The binder covers a patch of loops on a DUF3088 domain-containing protein from the PVC group, a surface rich in proline, glycine and arginine. Nothing here is measured: the structures are computed, and every verdict on binding is inferred from them.

Target: MAARDQLFLLPPLFPDPRAGLGPYHCPECLQVEGLLAAFPFLRDRVEVRYVDFPRPRADVVALIGTENQSCPVLVFAGEPPAGFAAAGRAPSGRSFASGYAAIAAAFAAAHGTSLPHP

Starting antibody Fv: VH: QVQLVQSGAEVKKPGSSVKVSCKASGYSLTRYGMHWVRQAPGQGLEWIGWILLAMGQAEYNEKFKGKATITADESTNTAYMELSSLRSEDTAVYYCARFFLLTEGTYWGQGTLVTVSS VL: DIQMTQSPSTLSASVGDRVTITCRSSQSLIDDDDDDLVEWYQQKPGKAPKLLIYKASNLKSGVPARFSGSGSGTEFTLTISSLQPDDFATYYCFQFFGYPGTFGQGTKVEVK

Predicted complex (target, then binder):
């Protein structure tokens, strides 16, 4: 019914034509997967989407433009949560949190999860 | 020691096809992708596409879809590029290359001149 | 496609000159690991391109120290601190940050 925030991740394992077979993982995407494992209810609150490693990452670009397509990224359905100050703003007007630390803070503010240990 | 050795120059008529080979030594085509690049006379370099055998199939620059077909043979450690429906505009030097942009591990073949003339 | 725009297209220089070639991309090339995925190549007539610089600023082993790369994001520079006779060639920047990989149009460095 109501649109959910969209969490874009790279697949857990992927090749990189620029670096050979691998397989590789994105460390920050794995950190976000750790949050999803610790707080399984997040999968009911956000739409988790996997995008292929190569750029352009079309589904991310469509929402927040080419300058903001690094993964992991959380794209807000509306305004960022109260108490979360680190949102980026895309040319489209969409707000987002880029990277593990920002995403963890956004989840804590919106869903009462946890913060990265300092 | 990594070495890429390409097949010799070709002279072809319009409408025909040509298949250029690139034999790799010093590494396996199952571990690193093979890329193809062209350079028309007096012009710059254009990326055509690549293949990584372990990942199954080739990928192409949209400009060359339908023109180029990239394959490889694991048993001979040789990559191939076939150009179909040759036109005079396809006259160029064609290079195979192993890109590895994360380090200095990029290598090029010596190039293969394909000349298309009536 | 990501455009890579080199300037100048042709550069006349003398041995000993400091040579600077600029490459601008149509979008930022900083990858997920904060690396700028730009390479610089030297090419002489009838020869394959030769890698000089990888990841914008890292000199390939065996390349003379007079070559250096700099820049980040959308603007990148290849510098030859003191041009030698062997350096008259065409230079290309290259990105494979995104598909398709694209080269700059080239900069020919020729004898003044």
């Amino acid at each position: 019914m109501a649109a959910r925030d969209q969490l874009f991740l790279l697949p857990p394992l992927f090749p990189d034509p620029r670096a050979g077979l691998g397989p590789y993982h994105c460390p920050e995407c794995l950190q976000v997967e750790g949050l999803l494992a610790a707080f399984p209810f997040l999968r009911d609150r956000v739409e988790v989407r996997y995008v292929d490693f190569p750029r352009p990452r079309a589904d991310v670009v469509a929402l927040i433009g080419t300058e903001n397509q690094s993964c992991p990224v959380l794209v807000f359905a509306g305004e960022p949560p109260a108490g979360f100050a680190a949102a980026g703003r895309a040319p489209s007007g969409r707000s987002f949190a880029s990277g593990y630390a920002a995403i963890a803070a956004a989840f804590a503010a919106a869903h009462g999860t946890s913060l990265p240990h300092p | 020691q990594v070495q890429l050795v390409q097949s010799g120059a070709e002279v072809k008529k319009p409408g025909s096809s040509v298949k250029v080979s690139c034999k790799a030594s010093g590494y396996s085509l199952t571990r690193y992708g093979m890329h193809w690049v062209r350079q028309a006379p007096g012009q710059g370099l254009e990326w055509i596409g690549w293949i990584l055998l372990a990942m199954g199939q080739a990928e192409y620059n949209e400009k060359f879809k339908g023109k180029a077909t990239i394959t490889a043979d694991e048993s001979t450690n040789t990559a191939y590029m076939e150009l179909s429906s040759l036109r005079s505009e396809d006259t160029a030097v064609y290079y195979c290359a192993r890109f590895f942009l994360l380090t200095e591990g990029t290598y090029w073949g010596q190039g293969t001149l394909v000349t298309v003339s009536s | 496609d990501i455009q890579m725009t080199q300037s100048p297209s042709t550069l006349s220089a003398s041995v000993g000159d400091r040579v600077t070639i600029t490459c601008r991309s149509s979008q930022s090339l900083i990858d997920d690991d904060d690396d700028d995925l730009v390479e610089w190549y030297q090419q002489k007539p009838g020869k394959a391109p030769k890698l000089l610089i990888y990841k914008a600023s890292n000199l390939k082993s065996g390349v003379p120290a007079r070559f250096s790369g700099s820049g980040s994001g959308t603007e990148f520079t290849l510098t030859i601190s003191s041009l030698q006779p062997d350096d008259f060639a065409t230079y290309y920047c290259f990105q494979f940050f995104g598909y398709p990989g694209t080269f700059g149009q080239g900069t020919k460095v020729e004898v003044k």

Numbering runs sequentially along each chain. Each candidate mutates the incumbent, the best design so far.

## Two glutamates

Heavy-chain Phe100 and Leu101 meet target Ala19 and Arg18, respectively. Light-chain Leu37 rests on target Arg18, and light-chain Tyr99 meets target Pro17, Pro54 and Arg55. What follows from heavy-chain Phe100Glu and Leu101Tyr with light-chain Leu37Glu and Tyr99Val?

Predicted binding is greatly reduced. No reliable pose emerges, so blaming the loss of aromatic packing against the prolines is only a guess.

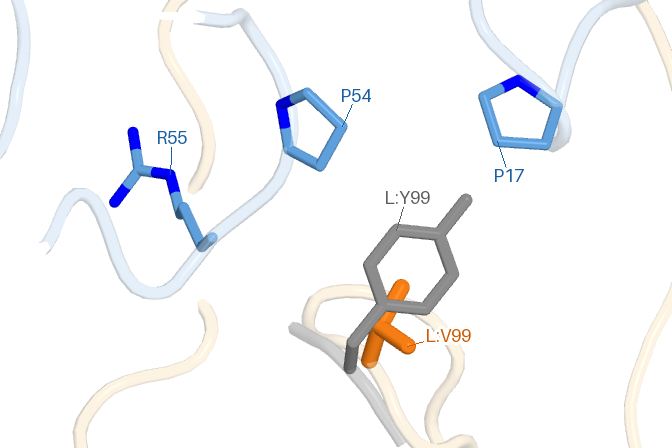
Light-chain Tyr99Val, overlaid on the earlier pose, appears with target Pro17, Pro54 and Arg55 (old side chain gray, new orange, target blue). Only one of the repeated predictions is pictured each time, with dashes for its possible hydrogen bonds; only those that persist from model to model count as bonds in the text.

## Tyrosine in CDR-H2

Heavy-chain Arg31 makes a backbone hydrogen bond with target Leu21, while heavy-chain Leu52 and Phe99 only graze the target. How do heavy-chain Arg31Val, Leu52Tyr and Phe99Leu fare?

This candidate is expected to be a weaker binder. The valine keeps the bond, and the tyrosine hydrogen-bonds to the backbone of target Leu21 and Gly22. Light-chain Asp32 loses its salt bridge to target Arg57, but the contacts offer no clear explanation.

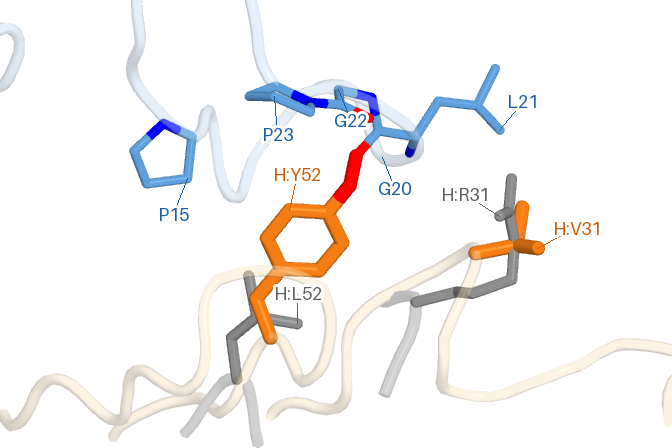
Heavy-chain Leu52Tyr and Arg31Val appear with target Pro15 and Gly20 through Pro23.

## Neighbouring phenylalanines

Heavy-chain Leu101 and light-chain Phe96 hydrogen-bond through their backbones to target Arg18, and light-chain Phe97 lies against target Arg55. What about heavy-chain Leu101Glu with light-chain Phe96Leu and Phe97Val?

Predicted binding is reduced. The modelled complex is too uncertain to show why.

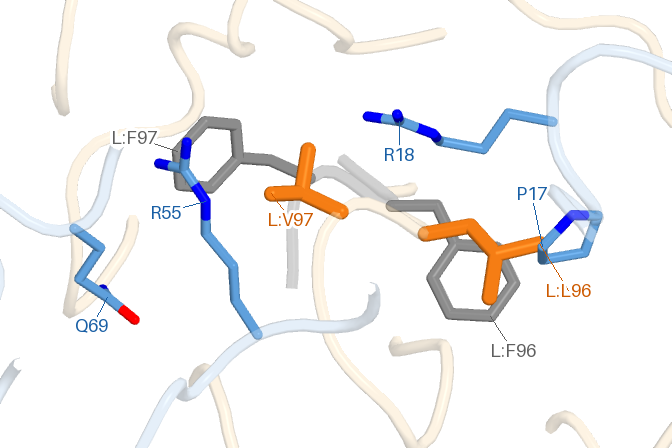
Light-chain Phe97Val and Phe96Leu appear with target Pro17, Arg18, Arg55 and Gln69.

## Three glancing contacts

Heavy-chain Tyr32 skims target Gly20, heavy-chain Phe99 skims target Pro17 and Arg18, and light-chain Gly98 just reaches target Arg55. What happens with heavy-chain Tyr32Asn and Phe99Leu plus light-chain Gly98His?

The prediction is a weaker binder, with no dependable pose to interpret. The starting design remains the incumbent.

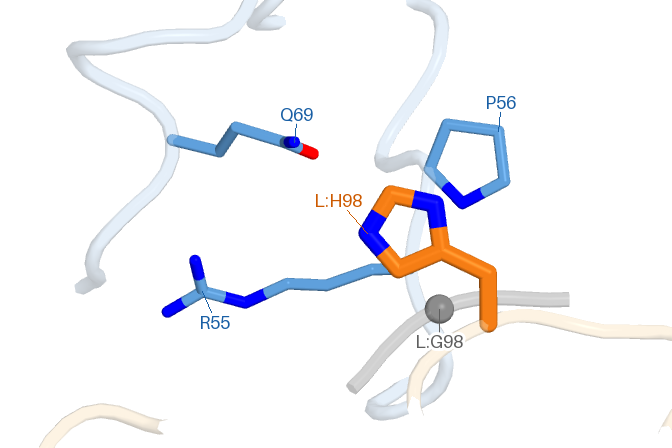
Light-chain Gly98His is shown with target Arg55, Pro56 and Gln69.

## Redistributing rings

Heavy-chain Leu52 brushes target Gly20 and Leu21, heavy-chain Phe100 covers target Ala19, and light-chain Gly98 grazes target Arg55. Where do heavy-chain Leu52Phe and Phe100Asp with light-chain Gly98Trp lead?

Predicted binding is improved, and all three mutations carry forward. The phenylalanine packs against target Pro15, Gly22 and Pro23, the aspartate against Ala19 and Gly20, and the tryptophan against Arg55, Pro56 and Gln69. The backbone bond of heavy-chain Arg31 shifts to target Gly22. Aromatic faces suit proline and arginine, which may outweigh the loss of light-chain polar links to target Arg18 and Arg57.

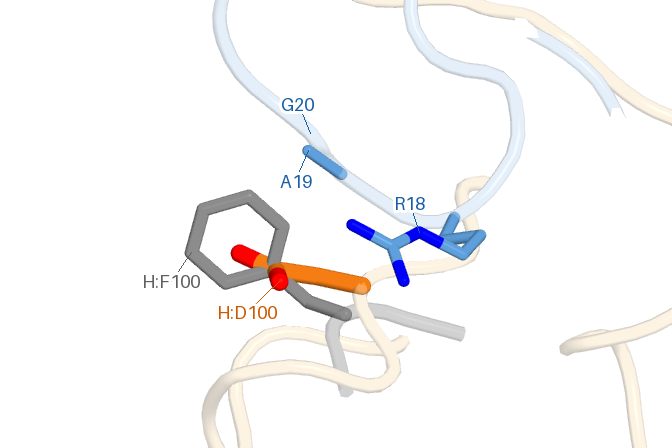
Heavy-chain Phe100Asp is shown with target Arg18, Ala19 and Gly20.

## Along the proline-rich loop

Heavy-chain Gln57 touches target Pro15, heavy-chain Leu101 bonds to the backbone of target Arg18, and light-chain Phe96 now sits on target Pro17. What do heavy-chain Gln57Tyr and Leu101Ser with light-chain Phe96Leu bring?

The candidate is expected to be a stronger binder and becomes the incumbent. Those contacts persist, the serine adds packing against target Arg18, and heavy-chain Phe99 gains a backbone hydrogen bond with target Gly20. The two smaller side chains may let the loop settle closer, though no mutation is tested alone.

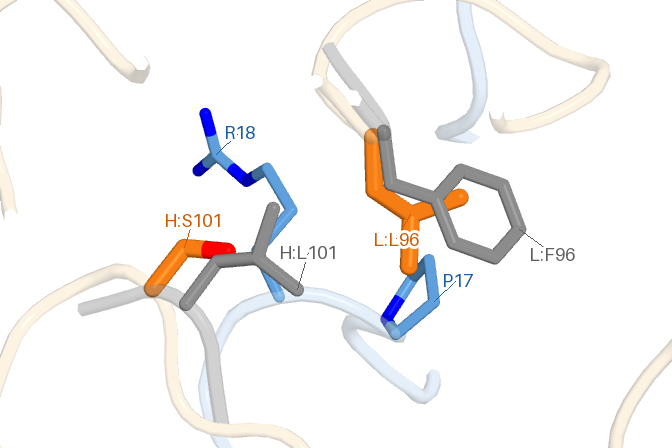
Light-chain Phe96Leu and heavy-chain Leu101Ser appear with target Pro17 and Arg18.

## Moving an arginine

Heavy-chain Arg31 hydrogen-bonds to target Gly22, heavy-chain Tyr32 covers target Gly20 and Leu21, and heavy-chain Ser101 holds target Arg18. What comes of heavy-chain Arg31Ala, Tyr32Met and Ser101Arg?

A much weaker binder is predicted. The new arginine forms a salt bridge with target Asp16, but the alanine scarcely reaches the loop, the methionine covers only target Gly20, and backbone bonds to that glycine disappear. One charge pair apparently cannot replace this hold on the backbone.

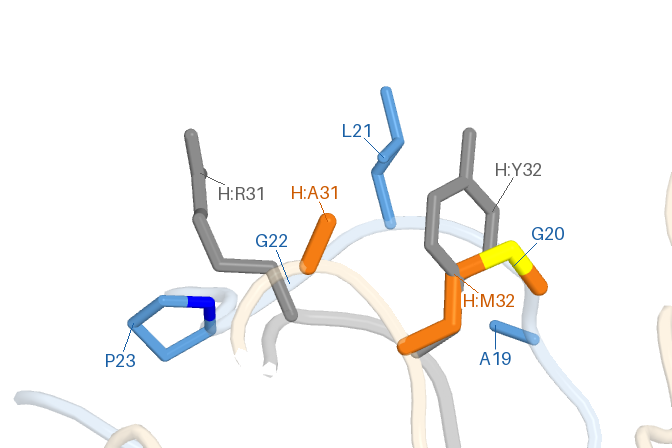
Heavy-chain Arg31Ala and Tyr32Met appear with target Ala19 through Pro23.

## Exchanging two aspartates

Heavy-chain Phe52 spans target Pro15, Gly22 and Pro23, and heavy-chain Asp100 touches target Ala19. Light-chain Asp32 pairs with target Arg55 and hydrogen-bonds to target Ser70. What about heavy-chain Phe52Thr and Asp100Trp with light-chain Asp32Leu?

Predicted binding is sharply reduced. The threonine only grazes target Pro15, and the leucine finds no lasting partner. The tryptophan reaches target Ala19 and Leu21, but CDR-H1 loses hydrogen bonds to target Gly20 and Gly22. Lost packing and a shifted loop probably both contribute.

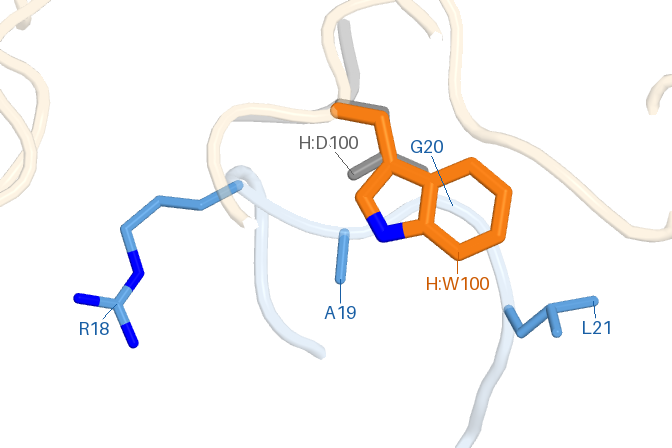
Heavy-chain Asp100Trp is shown with target Arg18 through Leu21.

## Around the rim

Heavy-chain Ala54 and Gly105 and light-chain Ile30 have no consistent target contact, while light-chain Phe97 leans on target Arg55. How do heavy-chain Ala54Leu and Gly105Asp with light-chain Ile30Leu and Phe97Asn perform?

Predicted binding is improved, so all four enter the incumbent. Heavy-chain Leu54 reaches target Pro23, and the asparagine hydrogen-bonds to target Arg18. These are plausible contributors, since light-chain Leu30 only brushes target Arg55 and the aspartate stays unengaged.

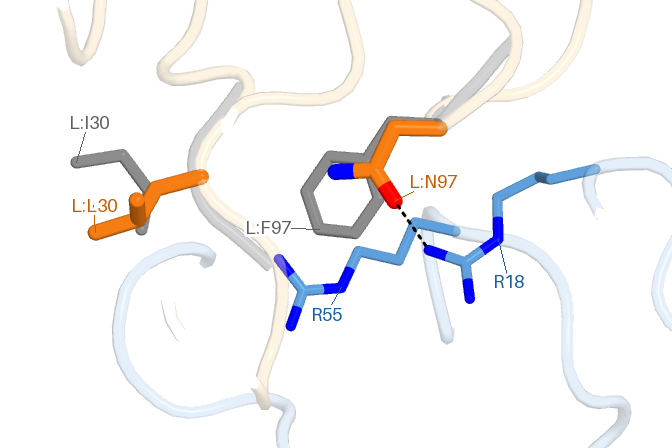
Light-chain Phe97Asn and Ile30Leu appear with target Arg18 and Arg55.

## Charge in CDR-L3

Heavy-chain Tyr57 rests on target Pro15, light-chain Gln27 skims target Thr66, and light-chain Asn97 bonds to target Arg18. What follows heavy-chain Tyr57Met with light-chain Gln27His and Asn97Asp?

Predicted binding is essentially unchanged, and the incumbent stays. The methionine keeps the proline contact, while the histidine has no steady partner. The aspartate forms salt bridges with target Arg18 and Arg55, but light-chain Asp32 loses its bridge to the latter, suggesting an even trade.

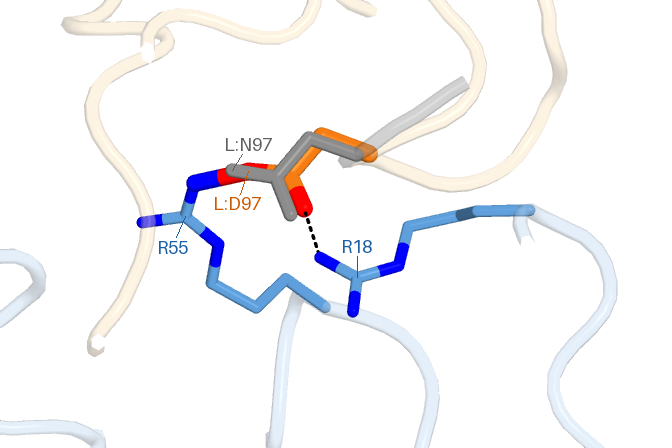
Light-chain Asn97Asp is shown with target Arg18 and Arg55.

## Shifting a ring along CDR-H2

Heavy-chain Phe52 and Leu54 share target Pro23, heavy-chain Asp100 meets target Ala19 and Gly20, and light-chain Asp31 pairs with target Arg18. What happens with heavy-chain Phe52Thr, Leu54Phe and Asp100Asn plus light-chain Asp31Ser?

The expected result is a weaker binder. The relocated ring takes over target Pro15, Gly22 and Pro23, but the asparagine keeps only target Ala19 and the serine forfeits the salt bridge. CDR-H1 again loses bonds to target Gly20 and Gly22, so the ring's position may matter for seating the loop.

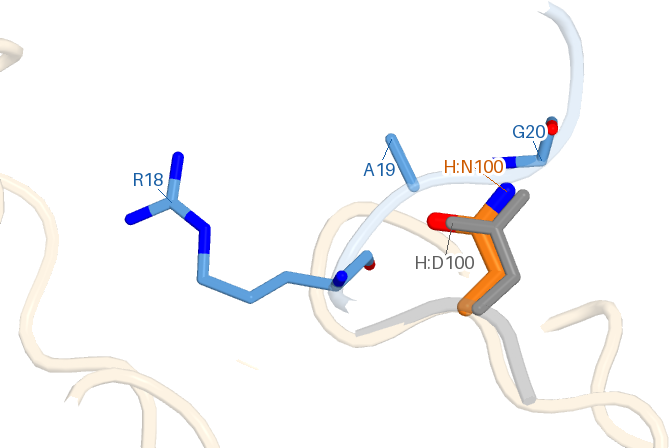
Heavy-chain Asp100Asn is shown with target Arg18, Ala19 and Gly20.

## Three leucines

Heavy-chain Leu54 and light-chain Leu37 and Leu96 contact target Pro23, Arg18 and Pro17, respectively. What do heavy-chain Leu54Gly and light-chain Leu37Asp and Leu96Ile do?

They reduce predicted binding. The isoleucine touches target Pro17 and Arg18, the glycine loses its contact, and the aspartate lies against target Arg18 without a salt bridge. Less hydrophobic cover and an unpaired charge may be responsible.

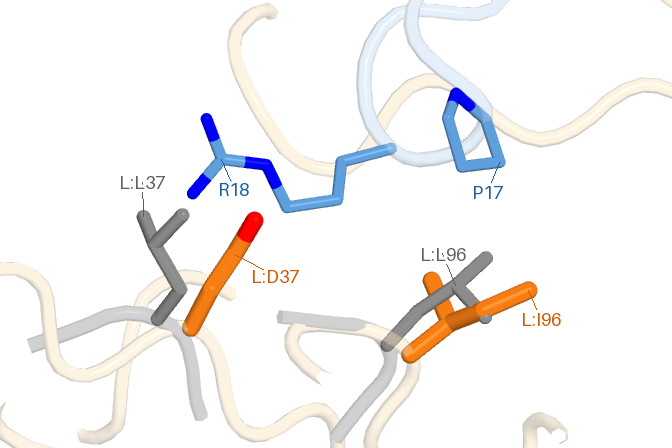
Light-chain Leu96Ile and Leu37Asp appear with target Pro17 and Arg18.

## CDR-H3 and a lysine

Heavy-chain Phe99 bonds to the backbone of target Gly20, heavy-chain Asp100 touches target Ala19 and Gly20, and light-chain Leu30 brushes target Arg55. How about heavy-chain Phe99Leu and Asp100Asn with light-chain Leu30Lys?

Predicted binding is about level, leaving the incumbent in place. The backbone bond goes, the lysine finds no stable partner, and light-chain Asp31 loses its salt bridge. The asparagine's new hydrogen bond to the backbone of target Ala19 may compensate.

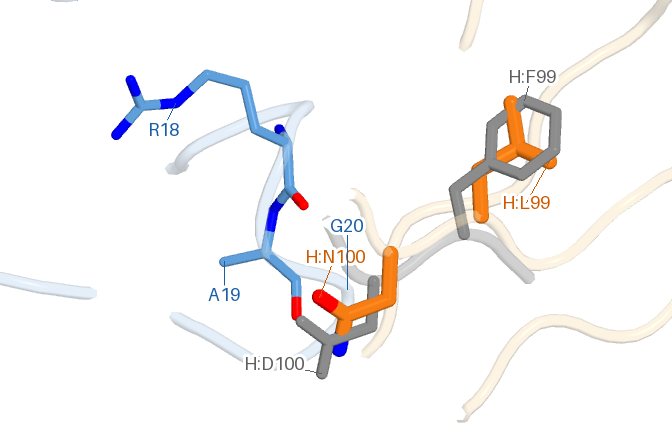
Heavy-chain Asp100Asn and Phe99Leu appear with target Arg18, Ala19 and Gly20.

## Moving an aspartate

Heavy-chain Asp100 and Ser101 together hold target Arg18 through Gly20, and light-chain Leu96 meets target Pro17. What results from heavy-chain Asp100Tyr and Ser101Asp with light-chain Leu96Ile?

This candidate is expected to bind more weakly. The isoleucine adds contact with target Arg18, but the tyrosine merely skims the loop, and the aspartate trades the hold on target Arg18 for packing against Gly20. Added bulk or relocated charge may unseat CDR-H3.

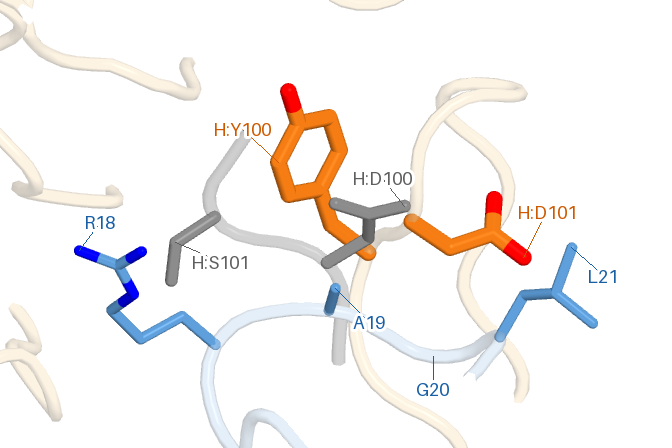
Heavy-chain Asp100Tyr and Ser101Asp appear with target Arg18 through Leu21.

## What the target wants

The best design is the ninth candidate, which also carries the mutations of the fifth and sixth. Its predicted binding is greatly improved over the start, and its interface is modelled with moderate confidence.

Final design: VH: QVQLVQSGAEVKKPGSSVKVSCKASGYSLTRYGMHWVRQAPGQGLEWIGWIFLLMGYAEYNEKFKGKATITADESTNTAYMELSSLRSEDTAVYYCARFDSLTEDTYWGQGTLVTVSS VL: DIQMTQSPSTLSASVGDRVTITCRSSQSLLDDDDDDLVEWYQQKPGKAPKLLIYKASNLKSGVPARFSGSGSGTEFTLTISSLQPDDFATYYCFQLNWYPGTFGQGTKVEVK

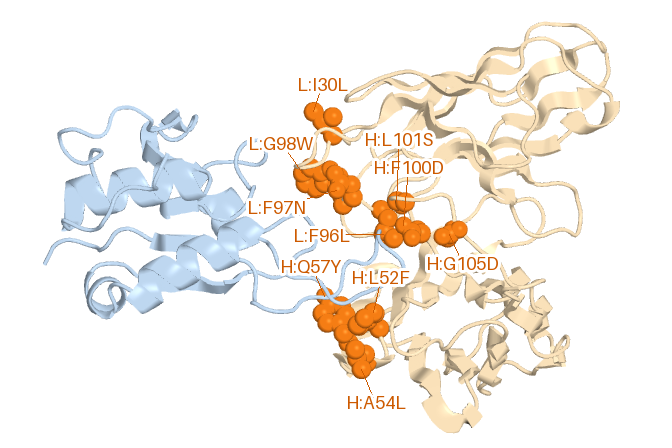
The final complex shows the target in pale blue and the binder in pale orange, with mutated side chains as orange spheres.

The predictions favor hydrophobic cover for the target's prolines: aromatics at heavy-chain Trp50 and Phe52 and light-chain Trp98 and Tyr99, supported by heavy-chain Leu54 and light-chain Leu96. They favor hydrogen bonds to the target's backbone from heavy-chain Arg31, Gly33 and Ser101, with a compact aspartate or asparagine at heavy-chain position 100. For target Arg18 and Arg55, they favor acidic or polar partners, such as light-chain Asp31, Asp32 and Asn97, although extra salt bridges bring no assured gain.

They disfavor threonine at heavy-chain position 52, bulky rings at heavy-chain position 100, acids at heavy-chain position 101 or light-chain position 37, and changes that loosen CDR-H1 from target Gly20 and Gly22. Because the mutations always come in groups, each preference remains an inference.